# Minibinder variants against the Gll0842 protein

The binder covers a largely nonpolar surface of the cyanobacterial Gll0842 protein, made up of a helical stretch and the strands and loops beside it. It is a helical minibinder of 94 residues and meets this surface mainly through its second and third helices. All structures and binding changes described here are computational predictions, not experimental observations.

Target sequence: MIERTVEVDVAAPVAQVYAIWADMENLPRWMRFVQEVKILPGAGDLSRWKFGPAAPLLVEWTSRITRRIPLRLIGWESVSGLSNRGSAEFFPTERGCRLRLTLSFDTPGGMVGAFLDRVGVQRWVDENLLDDLKRFQTMVEAETPSQSVV

Starting binder sequence: MSAKVQEIYDIHEEYVRRARARLARLAARGPGTPEQQARDKAEAERAFARFAAEVEKIVPRLSPEEKEGFGPLAPYMLYQFTENHRTAQRIYSQ

Predicted complex (target, then binder):
Amino acid sequence: MIERTVEVDVAAPVAQVYAIWADMENLPRWMRFVQEVKILPGAGDLSRWKFGPAAPLLVEWTSRITRRIPLRLIGWESVSGLSNRGSAEFFPTERGCRLRLTLSFDTPGGMVGAFLDRVGVQRWVDENLLDDLKRFQTMVEAETPSQSVV
Amino acid sequence: MSAKVQEIYDIHEEYVRRARARLARLAARGPGTPEQQARDKAEAERAFARFAAEVEKIVPRLSPEEKEGFGPLAPYMLYQFTENHRTAQRIYSQ
């Protein structure tokens, strides 16, 4: 199991940050390697994800929303394809919102995990996720009307 | 893709090709005795170790930009390793 958690503080109200994440087709706007999220017909809890830099290095999976607590948490897990799960948690702060993103991927047996650790995949995941959340912060703060306070 | 990241991808694709061919032969033969299964597992582990050693020779030579290009290979590799593992589980659960 590879599991990574990253956080960013966003100078925007929790409701705004949550609303953007709740529409998960938005993810490619800031997640560099999430190429597409498509909500599937039906109840709206299933989505198809494409991840990677470009073909043929794309992987795909279907995810299902498993938890939805308004303004607090969105949780999901894969139901086909690459085994993974994630959550976005939203905490009010004095300046706006703290977003906590957790992503987990299953690995088959210890040899694969040890190899990925030795080649630095976990560090890359951390750095890439932090860069993605910084892009999100910049995007949301540019879209949020600035209000001067004395 | 940089030449070094392309080399890692090529090493990975060759490993996957050989692993799938081995699993196909195992599926045709069946799981065999516990002793045969142990030999099959040891062979699979040696094949992965050779793959890992080849990639680990290249990774320290990657520039920061090349490491950024290497990172997205991880979910691609995990998918392929997971599919090979599922196939082996099906063979050995018969």

Each candidate is made from the running best, initially the starting binder, and is compared with it. Swaps always refer to binder positions.

Candidate 1. F70K puts a lysine in helix 3, in place of a phenylalanine that rests on target V119. Computed for F70K: far weaker binding to the target, and the swap is dropped. The variant has no reliably placed complex from which to read new contacts. A likely cause is that a charged, flexible chain is a poor substitute for a ring against a nonpolar valine.

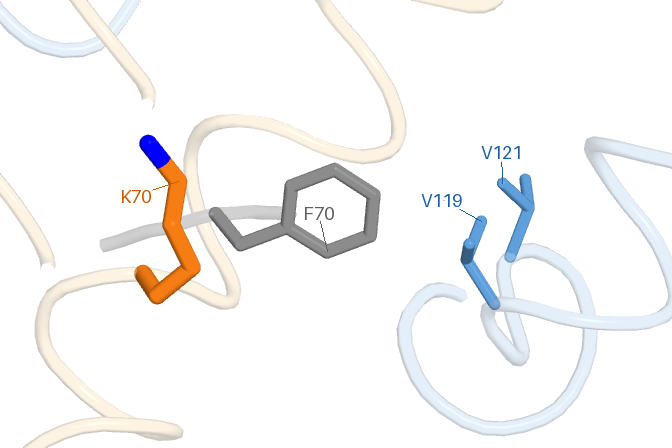
F70K near target V119 and V121, with the old side chain in gray, the new one in orange and target residues in blue. Throughout, dashed lines are the polar contacts of just the one model drawn; only those that persist from model to model count as bonds in the text.

Candidate 2. E56L replaces a helix 2 glutamate that lies against target F115 and R118 and forms a salt bridge with the arginine. What the variant does to predicted binding is essentially nothing, so the running best stands. The leucine still touches target R118, without the charge pairing. The salt bridge thus seems dispensable, perhaps because nonpolar contact with the arginine's long side chain compensates.

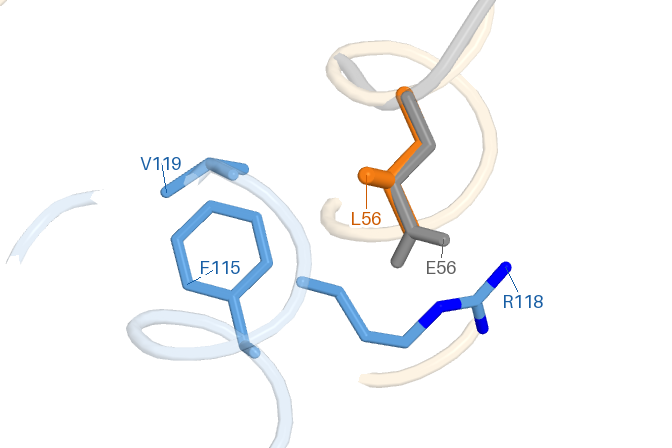
E56L with target F115, R118 and V119.

Candidate 3. E56R reverses the charge of the same glutamate, the partner of target R118. The predicted consequence is greatly weakened binding, and the glutamate stays. No dependable bound arrangement emerges. Since leucine is tolerated here, the lost salt bridge is unlikely to be the whole cause, and repulsion between the two arginines is the more plausible one.

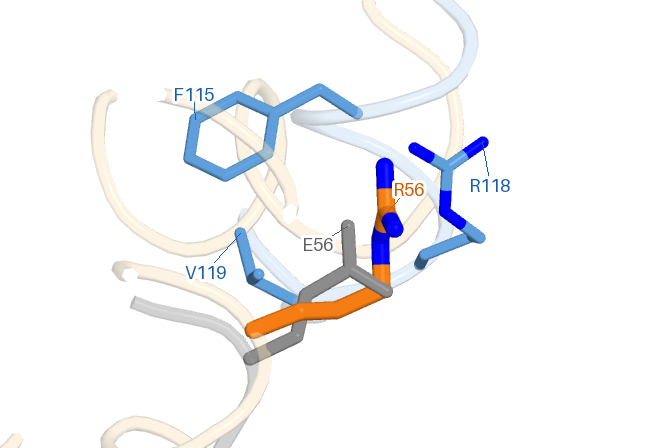
E56R, laid onto the earlier design's pose, with target F115, R118 and V119.

Candidate 4. V55F enlarges a helix 2 valine that sits against target F115. For this variant, the modelled interface binds worse, and the swap is not kept. The new ring reaches target V119 as well as F115, and binder F81 picks up target L116. However, binder V59 and F70 both lose target V119, and binder E56 no longer lies against target R118. The larger side chain appears to gain its contact by displacing its neighbours.

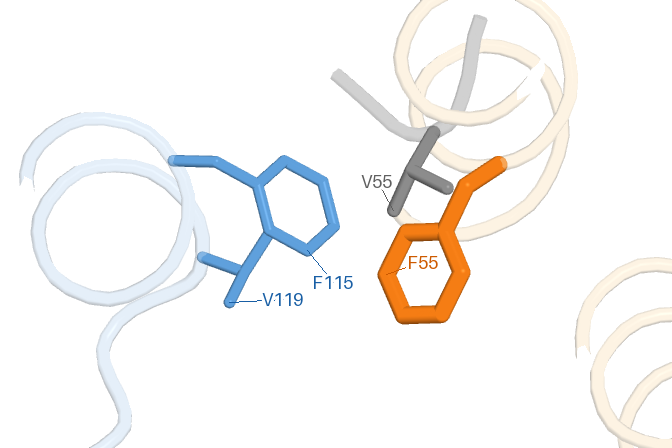
V55F with target F115 and V119.

Candidate 5. F48V/A52L shrinks one helix 2 residue and enlarges another a turn away. Binder F48 spans target M111, V112 and F115, while binder A52 touches only F115. The prediction is weakened binding relative to the running best, and neither swap is retained. The valine keeps only target M111, and the leucine takes over the phenylalanine's former partners. Binder L78 gains target P108, but binder E45, F51 and E56 lose their packing against target M111, F115 and R118, respectively. Moving the bulk probably unsettles the helix, though neither swap can be blamed alone.

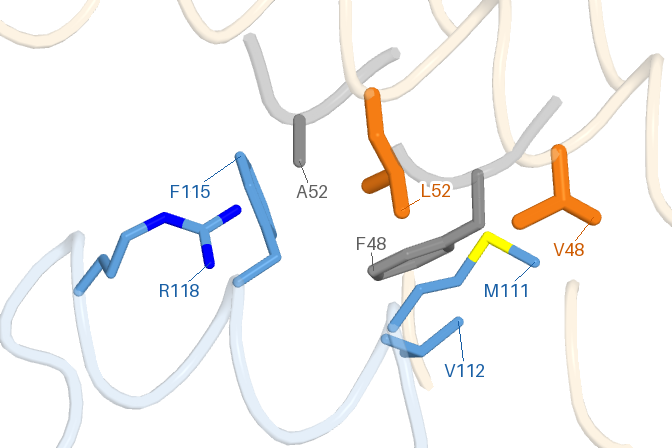
F48V/A52L with target M111, V112, F115 and R118.

Candidate 6. F51W exchanges a helix 2 phenylalanine, which contacts target F115, for a larger aromatic residue. Predicted binding to the target, given F51W, stays level, and the running best is unchanged. The tryptophan meets the same target residue and no other, which suggests that the extra ring area fits but has little to do.

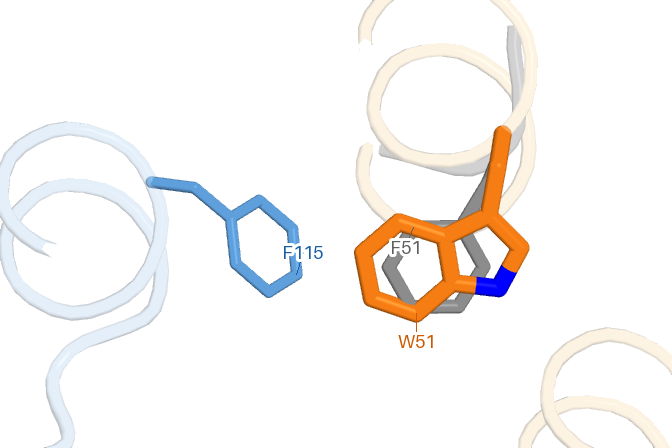
F51W with target F115.

Candidate 7. F51I puts a branched aliphatic side chain at the same position, opposite target F115. Computed for F51I: weaker binding, so the phenylalanine remains. The isoleucine makes no consistent contact with the target. Taken with the tryptophan result, this implies that the position needs the reach and broad face of a large ring.

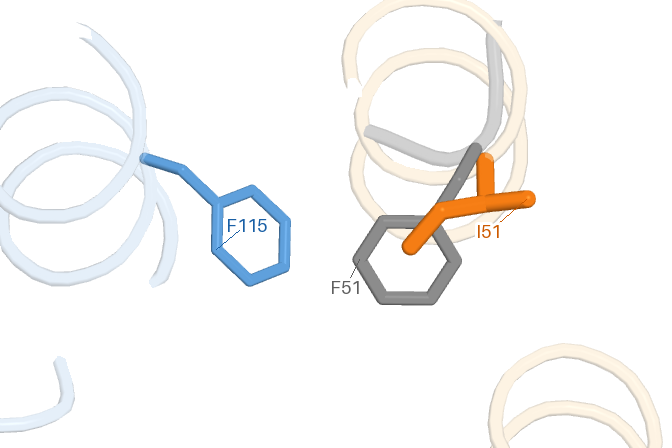
F51I with target F115.

Candidate 8. Y9E/F51H changes a helix 1 tyrosine that lies on target L57, together with the phenylalanine facing target F115. What this variant is predicted to do to binding is reduce it, and both swaps are set aside. The glutamate still meets target L57, while the histidine only grazes target F115. A smaller, more polar ring may fall short much as isoleucine does, but a charge beside a leucine could also be costly, and the effects cannot be separated.

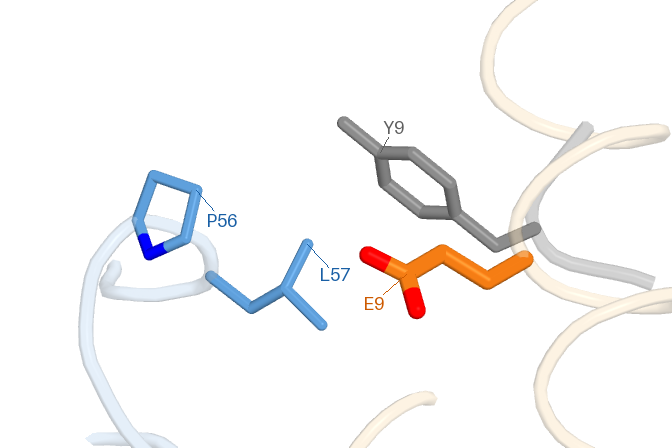
The Y9E swap with target P56 and L57.

Candidate 9. P72F replaces a proline early in helix 3 that contacts target F33, P53 and W124. The computed consequence is strengthened binding, and this variant becomes the running best. The phenylalanine settles against target F33 and P53. It adds no clear new partner in this comparison, so the contacts alone do not explain the gain, although a broad ring may fill this aromatic patch better than proline does.

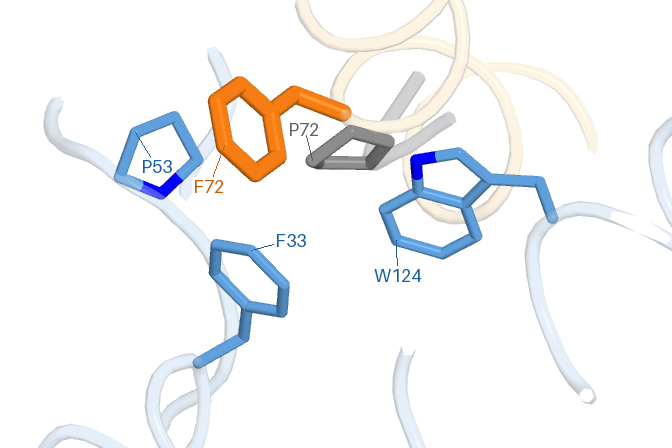
P72F with target F33, P53 and W124.

Candidate 10. Y79H alters a helix 3 tyrosine that leans on target V59 and L82. For the Y79H variant, the interface is expected to bind about the same, and the tyrosine is kept. The histidine holds on to target V59 and lets go of L82, so the latter contact seems to contribute little from this position.

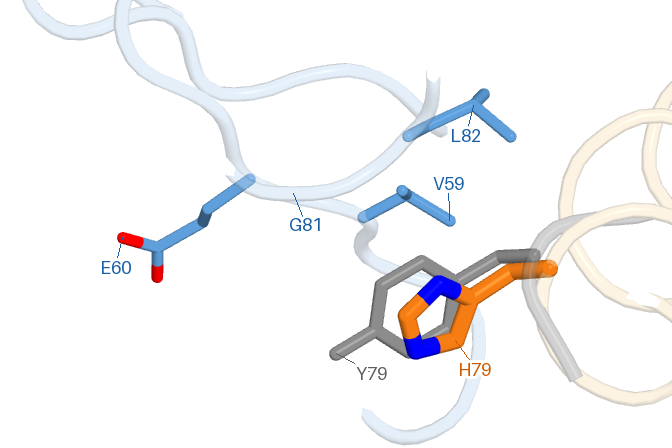
Y79H with target V59, E60, G81 and L82.

Candidate 11. E68D shortens a helix 3 glutamate that forms a salt bridge with target R32. The predicted binding call is roughly unchanged relative to the running best, and this candidate is not adopted. Aspartate makes the same salt bridge, so either length of acid can apparently reach the arginine.

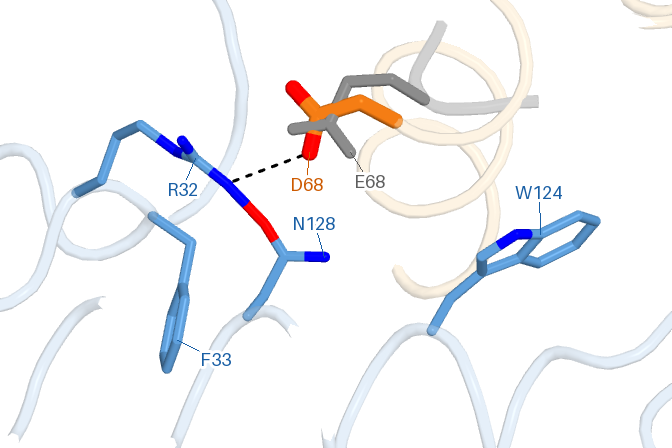
E68D with target R32, F33, W124 and N128.

Candidate 12. A74V/L78Y enlarges two helix 3 residues, an alanine against target V121 and a leucine against target L82 and T107. Modelled binding, given these swaps, drops, and neither is carried forward. The valine adds target W124, and the tyrosine adds target F105 and a hydrogen bond to the backbone of target D106. Binder G71, P75 and F81 also gain contacts, while binder V59 loses target V119. These mostly added contacts do not account for the decline. Crowding is possible, but cannot be assigned to either swap.

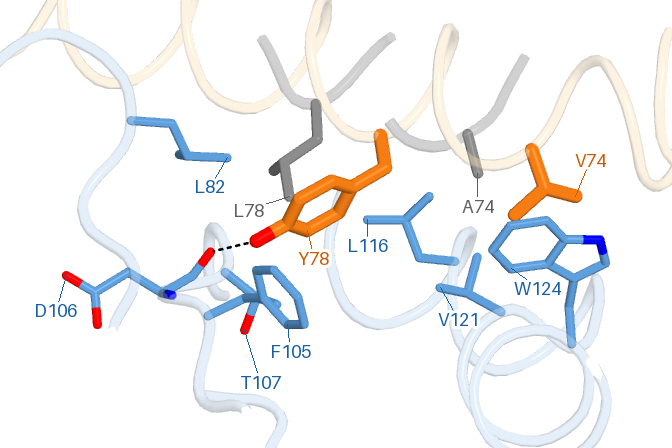
A74V/L78Y with target L82, F105, D106, T107, L116, V121 and W124.

Candidate 13. E68D/P75I shortens the acid paired with target R32 and replaces a helix 3 proline that touches the target's own F51. Computed for E68D/P75I: tighter binding, and both swaps join P72F in the running best. The aspartate keeps the salt bridge and adds hydrogen bonding to target W124, while the isoleucine stays on target F51. Binder F72 also packs against target F51, and binder M77 meets target F115. Because E68D alone makes little difference, the gain probably comes from P75I or from the pairing. Isoleucine offers more nonpolar surface than proline and restores a backbone NH, which may let the helix sit better.

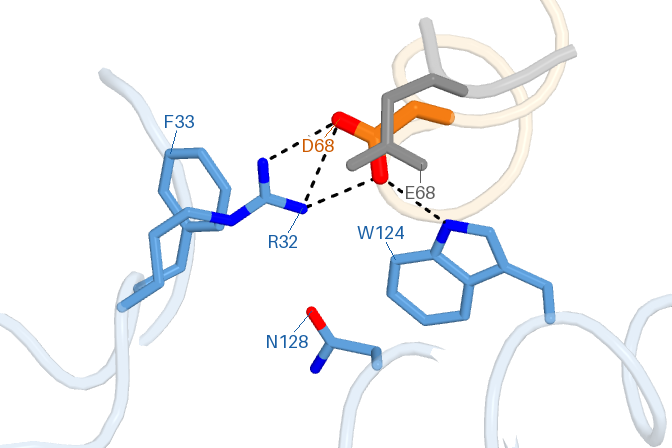
The E68D swap of E68D/P75I, with target R32, F33, W124 and N128.

Candidate 14. F72R puts an arginine where the helix 3 phenylalanine now nestles among target F33, F51, G52, P53 and W124. What the variant does to computed binding, relative to the running best, is reduce it, so the phenylalanine stays. The arginine retains target F33, P53 and W124 but loses the others, and it brings a positive charge close to target R32. Repulsion and poorer filling of the patch are both likely contributors.

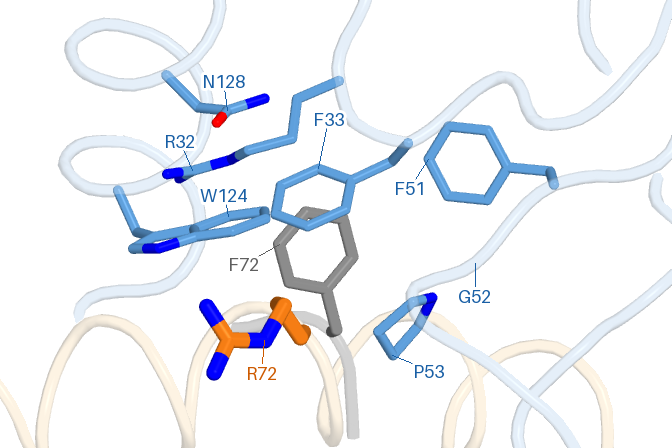
F72R with target R32, F33, F51, G52, P53, W124 and N128.

Candidate 15. T82Q lengthens a helix 3 threonine that only brushes target L82, D106 and P108. The expected consequence is strengthened binding, and the swap enters the running best. The glutamine lies against target S83 and hydrogen-bonds to the backbone of target S83 and D106. Nearby, binder L78 trades target L82 for F105, and binder F81 gains target P108. The longer amide probably reaches backbone groups that are too distant for threonine.

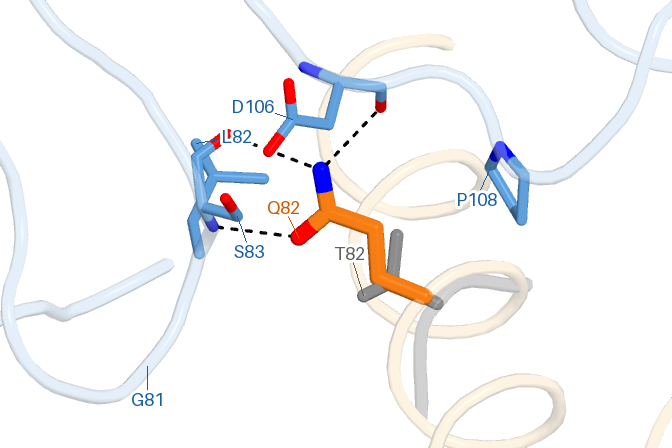
T82Q with target G81, L82, S83, D106 and P108.

The best design overall is candidate 15, which carries E68D/P72F/P75I/T82Q. It is predicted to bind far better than the starting binder, and its interface is modelled with confidence.

Final binder sequence: MSAKVQEIYDIHEEYVRRARARLARLAARGPGTPEQQARDKAEAERAFARFAAEVEKIVPRLSPEEKDGFGFLAIYMLYQFQENHRTAQRIYSQ

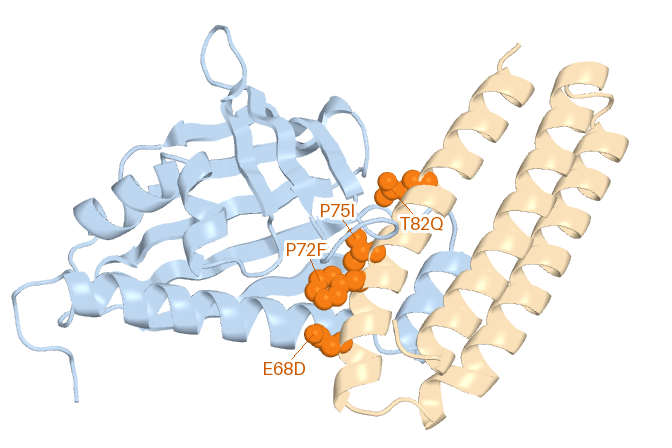
The whole final complex, with the target in pale blue, the binder in pale orange and the side chains that differ from the start as orange spheres.

Against the target's helical stretch at M111, V112, F115 and V119, the predictions favor a closely fitted nonpolar face. On the binder, this means phenylalanine at 70, a large aromatic residue at 51, and a ring at 48 beside compact residues at 52 and 55, although 48 and 52 are tested only together. Binder position 56, facing target R118, accepts glutamate or leucine.

Against target F33, F51, P53 and W124, the predictions favor phenylalanine at binder position 72 and isoleucine at 75. The latter comes paired with aspartate at 68, whose contact in the final model is a hydrogen bond to target W124. At binder position 82, they favor a polar side chain long enough to reach the target's loop backbone.

The changes to avoid, on these predictions, are positive charge at binder positions 56, 70 and 72, a shorter side chain at 51, and extra bulk at 55 or at 74 and 78 together. Added contacts appear to help only when the side chain suits its patch of the target and the surrounding interface can accommodate it.